Engineer: This site sets a tryptophan and a proline among threonines and an asparagine, with lysines and acidic residues around them. How does a small helical binder cover the greasy part without leaving the polar and charged parts unanswered? The target is the ASCH domain-containing protein from Microgenomates group.

Target sequence: MDKQSNVIGFAPNLVPLIKKGTKTLTYRVGDKYGYLKVGDKILFKNSENNKVVGELEITETNWTTFKDLPIDRQGHEIYPSKQAQKDTFKKYYKQDIKDNEPILVLGFKLLTLQKGN

Starting binder, 88 residues: MVSEAELEDQRKAFEKFLEMAEAKIRSGELDAALHIAESLMEMIERQMRENPGDPRALRLMRKFRAKVVRALLEVYRRMAEEARRRRR

Backbone model:
Amino acid sequence: MDKQSNVIGFAPNLVPLIKKGTKTLTYRVGDKYGYLKVGDKILFKNSENNKVVGELEITETNWTTFKDLPIDRQGHEIYPSKQAQKDTFKKYYKQDIKDNEPILVLGFKLLTLQKGN
Amino acid sequence: MVSEAELEDQRKAFEKFLEMAEAKIRSGELDAALHIAESLMEMIERQMRENPGDPRALRLMRKFRAKVVRALLEVYRRMAEEARRRRR
């Protein structure tokens, strides 16, 4: 197990979208969450303050490349262009993301919210 | 058909996926390794379907397919070994 990787973080502006159920996908660089399988549960947190917000159930795990990653898939925030998508990944990962970069697509649904959320 | 640059980019992507799968095999994360290797196999097979008249692309895809088959066989062998150990 990738030591205590039972929590996945989201930017604060994305947390309300997960709570509403309109955000059901996240795209991740690296293999940190590659252990997840459909049906697994994982806690999610606000990555700004590190506070747990609730729990998600994984509904999809798929590997693709950045080149093949869509910019407008339902359940994910829409990127206005491939370049905008690249800029967002650069911001999160502090590096340029090449077309050949492996990307994990995680689908999920909200199971529970922690009290006060 | 596929440009030289595009083919080189595909080669680099497949090398990264294979390296990831092999690392998961070494760490004993066999379910993760299987998922990566199966995903890579699907990507290879899609490339072959999309480029049936491109001998350079097909040759590269067959080379990677052989590597992925070897990885899958190793994953399955390790899974069977672990299943026997867990039984008692």

Analyst: By matching each patch with its own kind of side chain. In the starting model, helix 1 of the binder lays F17 and M20 on target W63 and P102, while K16 pairs with target E101 and K24 with target D31. Helix 2 adds I36 and M43 on W63, H35 at target T61, D31 paired with target K37, and R46 paired with target D68. One awkward spot is binder D9, which sits near target D99, a like charge. Every structure and every verdict here is a computed estimate of interface quality, with no experiment behind it.

Engineer: Start on helix 2, with A32→K/I36→T. What's the binding outcome?

Analyst: A reduction, by prediction, so the starting design remains the incumbent. K32 gains a salt bridge with target D31 and touches K32, G34 and Y35 of the target, where A32 made only light contact. At the other position, I36 rests on W63 and T36 hardly reaches it. The smaller, more polar threonine probably covers the tryptophan less well, though the two changes aren't separated.

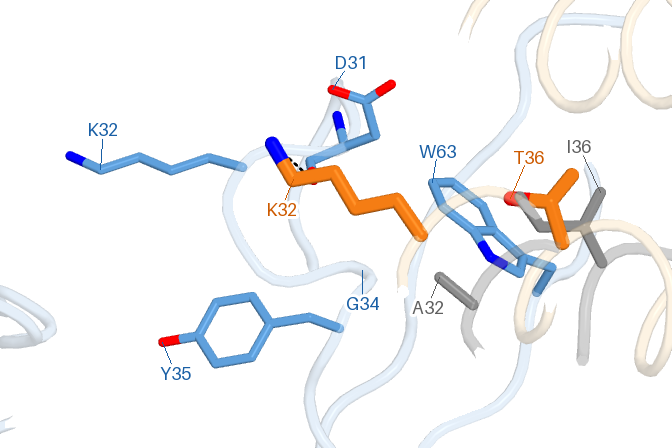
A32→K/I36→T on the binder, with the old side chains in gray, the new ones in orange and target residues D31, K32, G34, Y35 and W63 in blue. Dashes in these pictures mark polar contacts in a single prediction; the discussion ignores those that don't recur across predictions.

Engineer: Next, F17→L on helix 1 with H35→N on helix 2. What consequence does the pair have for binding?

Analyst: Binding is predicted to become stronger, and this mutant becomes the incumbent. L17 still covers W63 and P102 but gives up F17's contact with T65. H35 bonds to the backbone of T61 and touches W63; N35 hydrogen-bonds to T61 without reaching W63. Nearby, S39 gains a hydrogen bond to W63's backbone, while K16 loses one to N100. A compact polar side chain may simply suit the threonine, but the gain belongs to the pair.

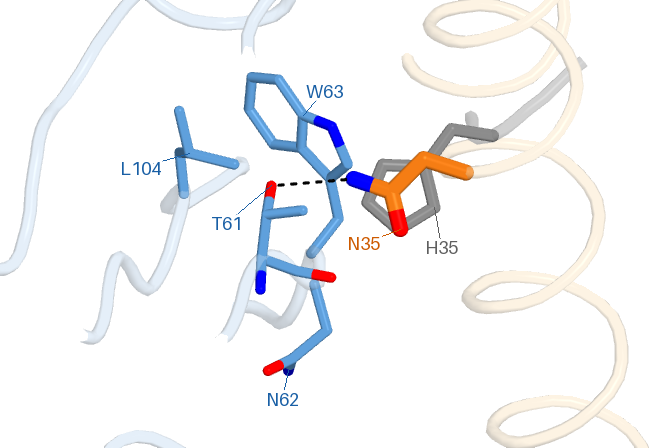
H35→N on the binder, beside target residues T61, N62, W63 and L104.

Engineer: What's the verdict on A32→V/R46→Q, both on helix 2?

Analyst: Unfavourable, with much weaker predicted binding; the incumbent stays. V32 does fill in against G34 and Y35 of the target. R46, however, has a salt bridge with D68, and Q46 has no lasting contact at all. Glutamine carries no charge to offer the aspartate, which is a likely part of the loss, although V32 could contribute too.

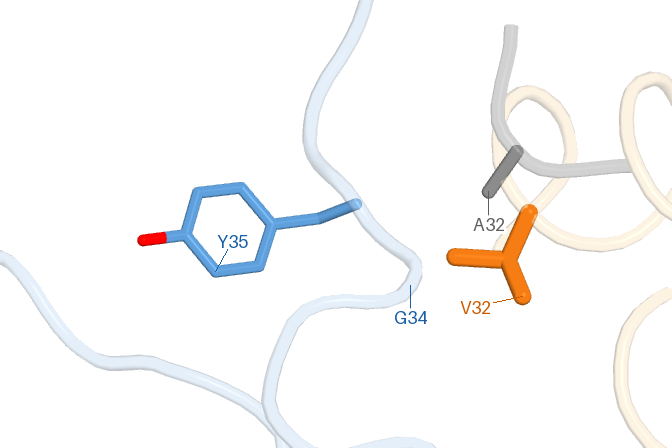
A32→V on the binder, beside target residues G34 and Y35.

Engineer: Now Q47→R on helix 2, with R59→A on helix 3. What's the binding outcome?

Analyst: A predicted improvement, and both changes carry forward. Q47 touches nothing on the target, whereas R47 forms a salt bridge with D68, joining R46 there. Position 59 has no target contact before or after. The added opposite charge is the plausible reason, but the pair was tried together, so A59 can't be ruled out as a contributor.

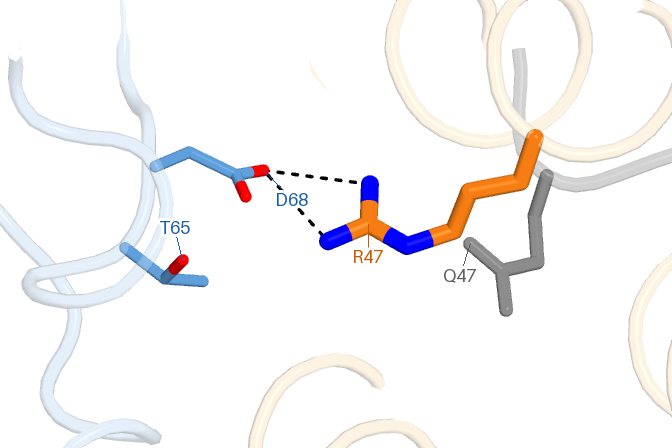
Q47→R on the binder, beside target residues T65 and D68.

Engineer: What consequence does E6→Q/R46→Y have, one change on each of the first two helices?

Analyst: Binding is predicted to become much weaker, so the incumbent holds. E6 pairs with target K67, and Q6 only grazes it. R46 pairs with D68, and Y46 finds no steady partner. Both changes remove a charge that has an opposite charge facing it, which probably explains the fall, though not how it divides between them.

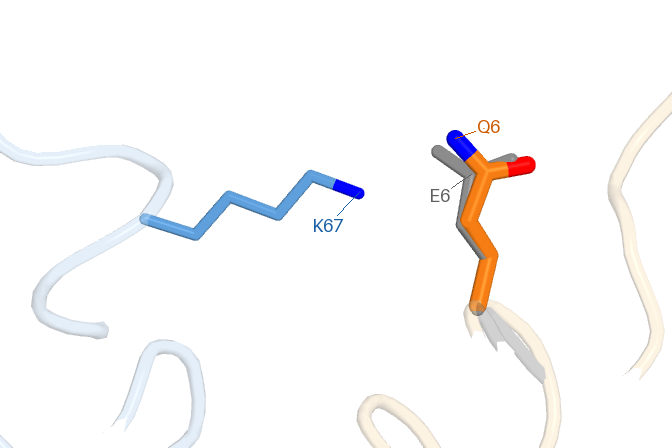
E6→Q on the binder, beside target residue K67.

Engineer: What's the verdict on E6→R/A13→S, both on helix 1?

Analyst: Unfavourable: predicted binding is far weaker, and the incumbent is kept. R6 puts a positive charge close to K67, where E6 had made a salt bridge. D9 takes up a salt bridge with K67 instead, yet the mutant still falls well behind. S13 keeps A13's contact with N100, so the contacts point towards charge repulsion at position 6 without proving it.

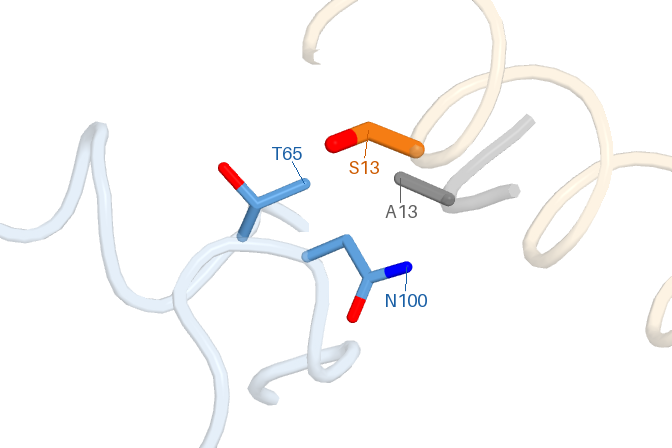
A13→S on the binder, beside target residues T65 and N100.

Engineer: D31→Y on helix 2 comes with V69→A on helix 3. What's the binding outcome?

Analyst: An improvement, as predicted, and this mutant is the new incumbent. Position 31 of the binder rests against target K37 both before and after, so the contacts alone say little. A broad aromatic ring may cover the lysine's long side chain better than a short aspartate does. Position 69 touches no target residue in either form, and its share of the gain is unknown.

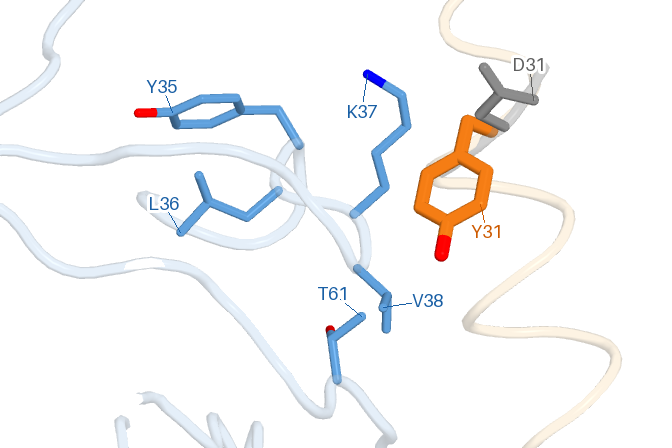
D31→Y on the binder, beside target residues Y35, L36, K37, V38 and T61.

Engineer: What consequence does N35→W/S39→M have, with two larger side chains on helix 2?

Analyst: Much weaker binding is predicted, and the incumbent stays. The binder also settles on the target in a different pose. There W35 covers W63, T64, T65 and P102, but N35's hydrogen bond to T61 is gone, and so is S39's to the backbone of W63. M39 makes no steady contact. Bulk may have forced the shift; either change could be responsible.

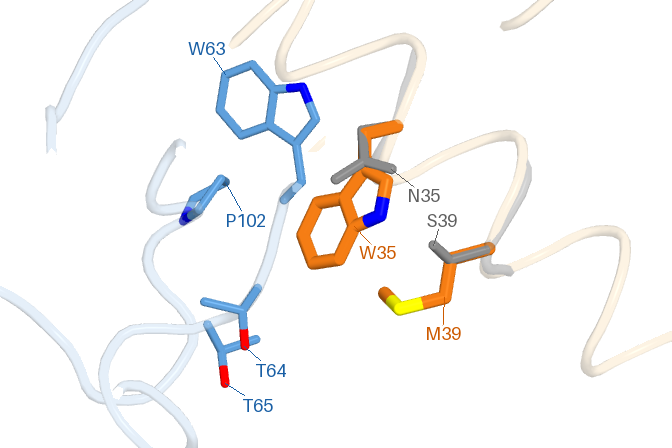
N35→W/S39→M, with the old binder laid onto the new pose, beside target residues W63, T64, T65 and P102.

Engineer: What's the verdict on D9→N on helix 1 with R47→H on helix 2?

Analyst: Unfavourable, with weaker predicted binding, so neither change is kept. D9 sits near the like charge of D99 but hydrogen-bonds to N100. N9 removes that clash, touches D99 and N100, and bonds to N100's backbone. Against this, H47 loses the salt bridge that R47 has with D68. That lost charge pair is the clearest deficit, though N9 isn't cleared.

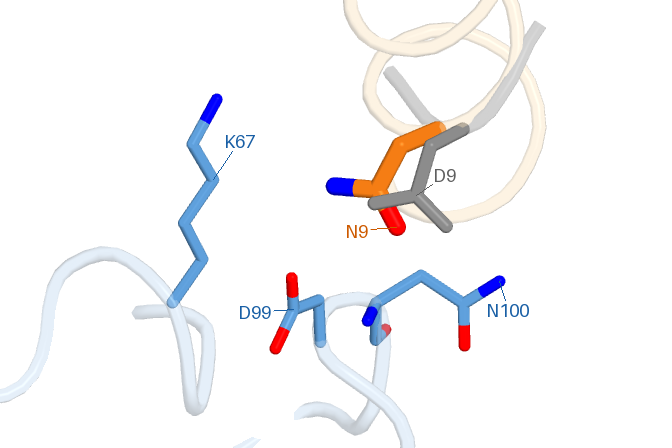
D9→N on the binder, beside target residues K67, D99 and N100.

Engineer: N35→Y/I36→F puts two aromatics side by side on helix 2. What's the binding outcome?

Analyst: A large predicted reduction; the incumbent is unchanged. The model can't place this mutant reliably on the target, so there are no new contacts worth interpreting. What is at stake is N35's hydrogen bond to T61 and I36's cover of W63. Two bulky rings may not fit where those smaller side chains sit, but that is only an inference from size.

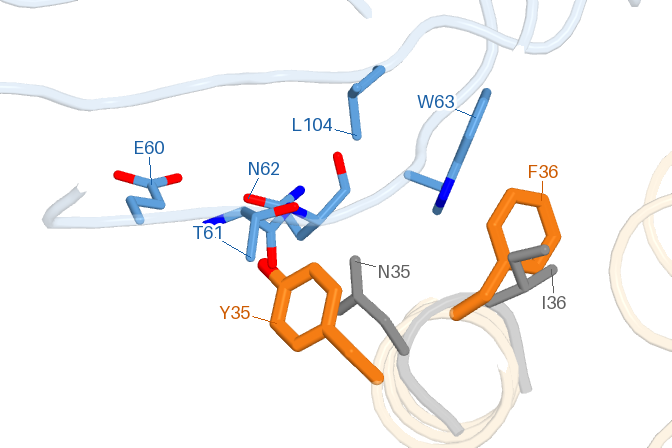
N35→Y/I36→F, laid onto the earlier design's pose, beside target residues E60, T61, N62, W63 and L104.

Engineer: Y31→D/N35→H puts the starting residue back at 31 and at 35. What consequence does it have for binding?

Analyst: Binding is predicted to become much weaker, and the incumbent stays. D31 of the binder only skims target K37, which Y31 covers. H35 touches K37 and T61 but lacks N35's hydrogen bond to T61. Less cover over the lysine is a reasonable suspect, with the lost hydrogen bond as another.

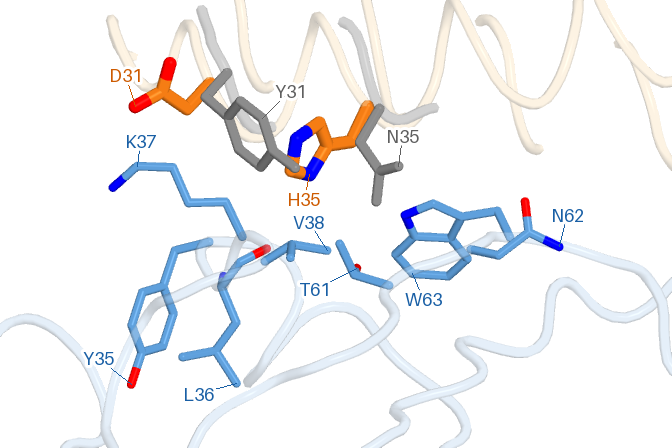
Y31→D/N35→H on the binder, beside target residues Y35, L36, K37, V38, T61, N62 and W63.

Engineer: What's the verdict on K16→D on helix 1 with Y31→L on helix 2?

Analyst: Unfavourable: much weaker predicted binding, with the incumbent retained. K16 does three jobs, with a hydrogen bond to N100, a salt bridge with E101 and contact with P102. D16 keeps only a light touch on P102, and its negative charge is wrong for E101. L31 still rests on K37. The charge reversal looks like the heavier cost, though the leucine wasn't tested alone.

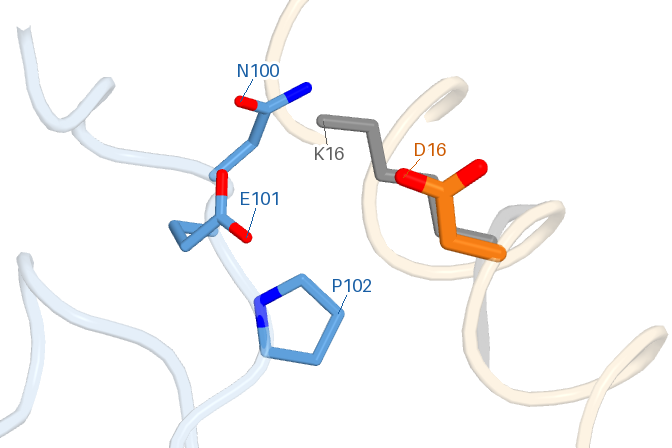
K16→D on the binder, beside target residues N100, E101 and P102.

Engineer: K12→E on helix 1 and N35→L on helix 2: what's the binding outcome?

Analyst: A reduction, and a large one by prediction, so the incumbent stands. E12 gains a hydrogen bond to N100, where K12 had only slight contact. L35 reaches both T61 and W63 but can't replace N35's hydrogen bond to T61, since its side chain is nonpolar. That loss may outweigh the extra greasy contact, with E12's effect left open.

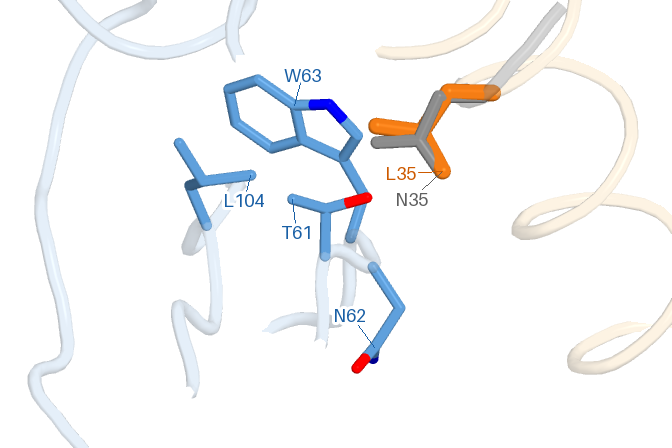
N35→L on the binder, beside target residues T61, N62, W63 and L104.

Engineer: N35→D is a much subtler swap, paired here with R47→G on the same helix. What consequence does it have?

Analyst: Much weaker binding is predicted, and the incumbent holds. D35 keeps the hydrogen bond and the contact with T61, so the contacts show no fault there. G47 has no side chain to pair with D68, and E6 also loses its salt bridge with K67. Fewer charge pairs probably account for some of the fall; whether D35 adds to it isn't settled.

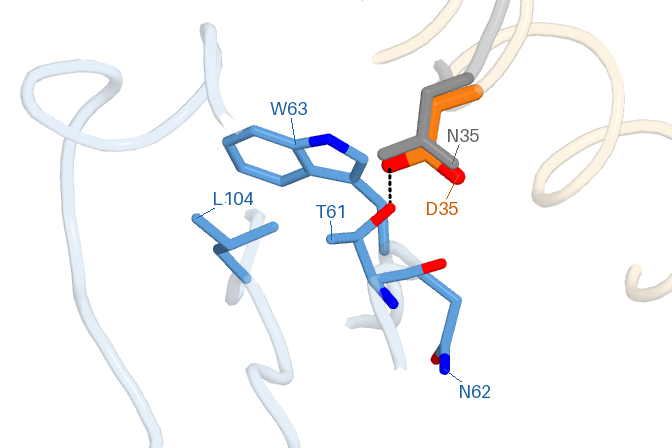
N35→D on the binder, beside target residues T61, N62, W63 and L104.

Engineer: What's the verdict on D9→M on helix 1 with I36→M on helix 2?

Analyst: Unfavourable, with weaker predicted binding; the incumbent remains. M9 escapes the like charge of D99 and touches K67, D99 and N100, but gives up D9's hydrogen bond to N100. M36 stays on W63, as I36 does. A nonpolar side chain among polar and charged neighbours may be a poor trade, yet the contacts don't fully explain the result.

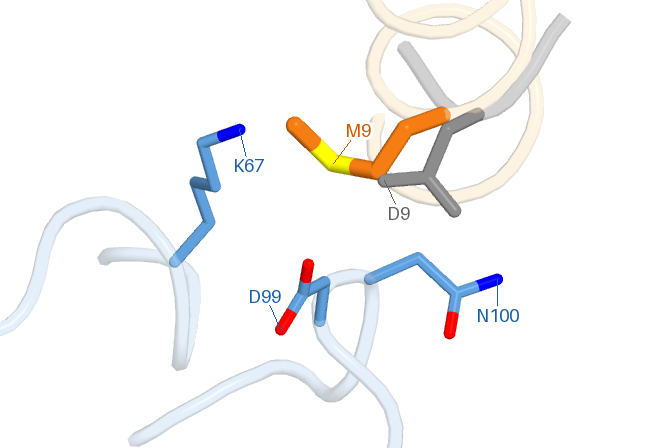
D9→M on the binder, beside target residues K67, D99 and N100.

Engineer: And Y31→A/R47→L, both on helix 2: what's the binding outcome?

Analyst: A predicted reduction, so the incumbent is kept. A31 still contacts K37, though with a much smaller side chain. L47 has no charge for D68, so R47's salt bridge disappears. That is the plainer loss, with the missing ring at 31 a possible second.

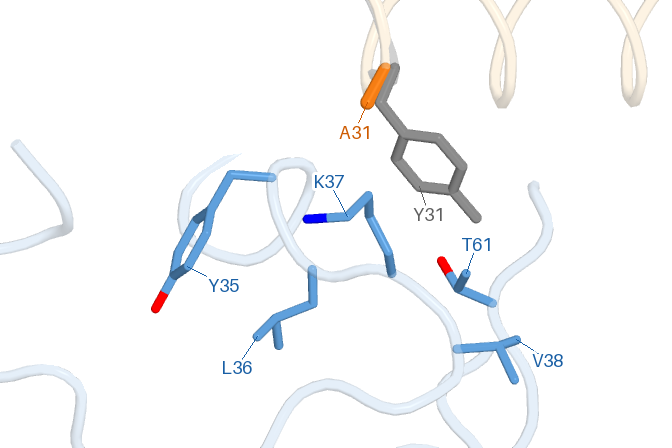
Y31→A on the binder, beside target residues Y35, L36, K37, V38 and T61.

Engineer: Which design stands as the overall best, then?

Analyst: The one that brought in Y31 and A69, which also carries L17, N35, R47 and A59. It is predicted to bind far better than the start, and its modelled interface is confident.

Best design: MVSEAELEDQRKAFEKLLEMAEAKIRSGELYAALNIAESLMEMIERRMRENPGDPRALALMRKFRAKVARALLEVYRRMAEEARRRRR

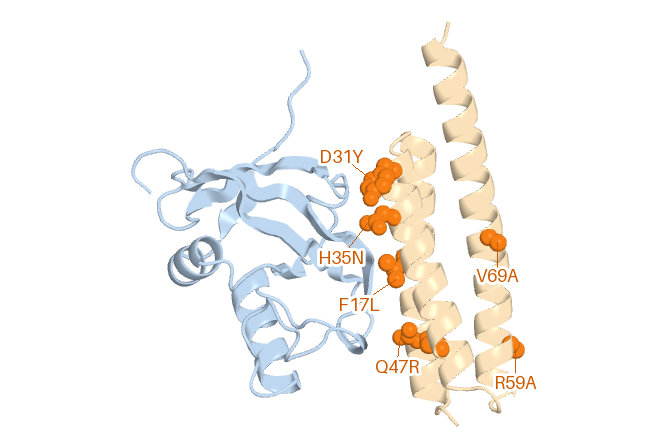
The whole final complex, with the target in pale blue, the binder in pale orange and the side chains that differ from the start as orange spheres.

Engineer: What does this target want from a binder?

Analyst: The predictions favor a greasy centre with matched charges around it. For W63 and P102, they favor medium-sized aliphatic side chains: L17, M20 and I36. Threonine, phenylalanine and methionine at 36 all came in weaker mutants, each with a partner change.

Beside that centre, T61 seems to want a small, neutral, polar partner. N35 fits, and tryptophan, tyrosine, histidine, leucine and aspartate there all came in much weaker mutants, though never alone. S39 adds a hydrogen bond to W63's backbone.

Around the rim, charge should oppose charge: E6 for K67, K16 for E101, K24 for target D31, and arginines at 46 and 47 for D68. Every mutant that lost one of the tested pairs, at 6, 16, 46 or 47, was predicted weaker; K24 was never varied. Over K37, a tyrosine at 31 is favored above aspartate, leucine or alanine, again with partner changes in play.

The things to avoid are a like charge facing K67 or E101, an uncharged residue opposite D68, and bulk at 35. Extra contact alone is no guide: K32, V32 and L35 all gained some in mutants that fell behind. Even D9, close to D99, was not improved by N or M in the pairs tried.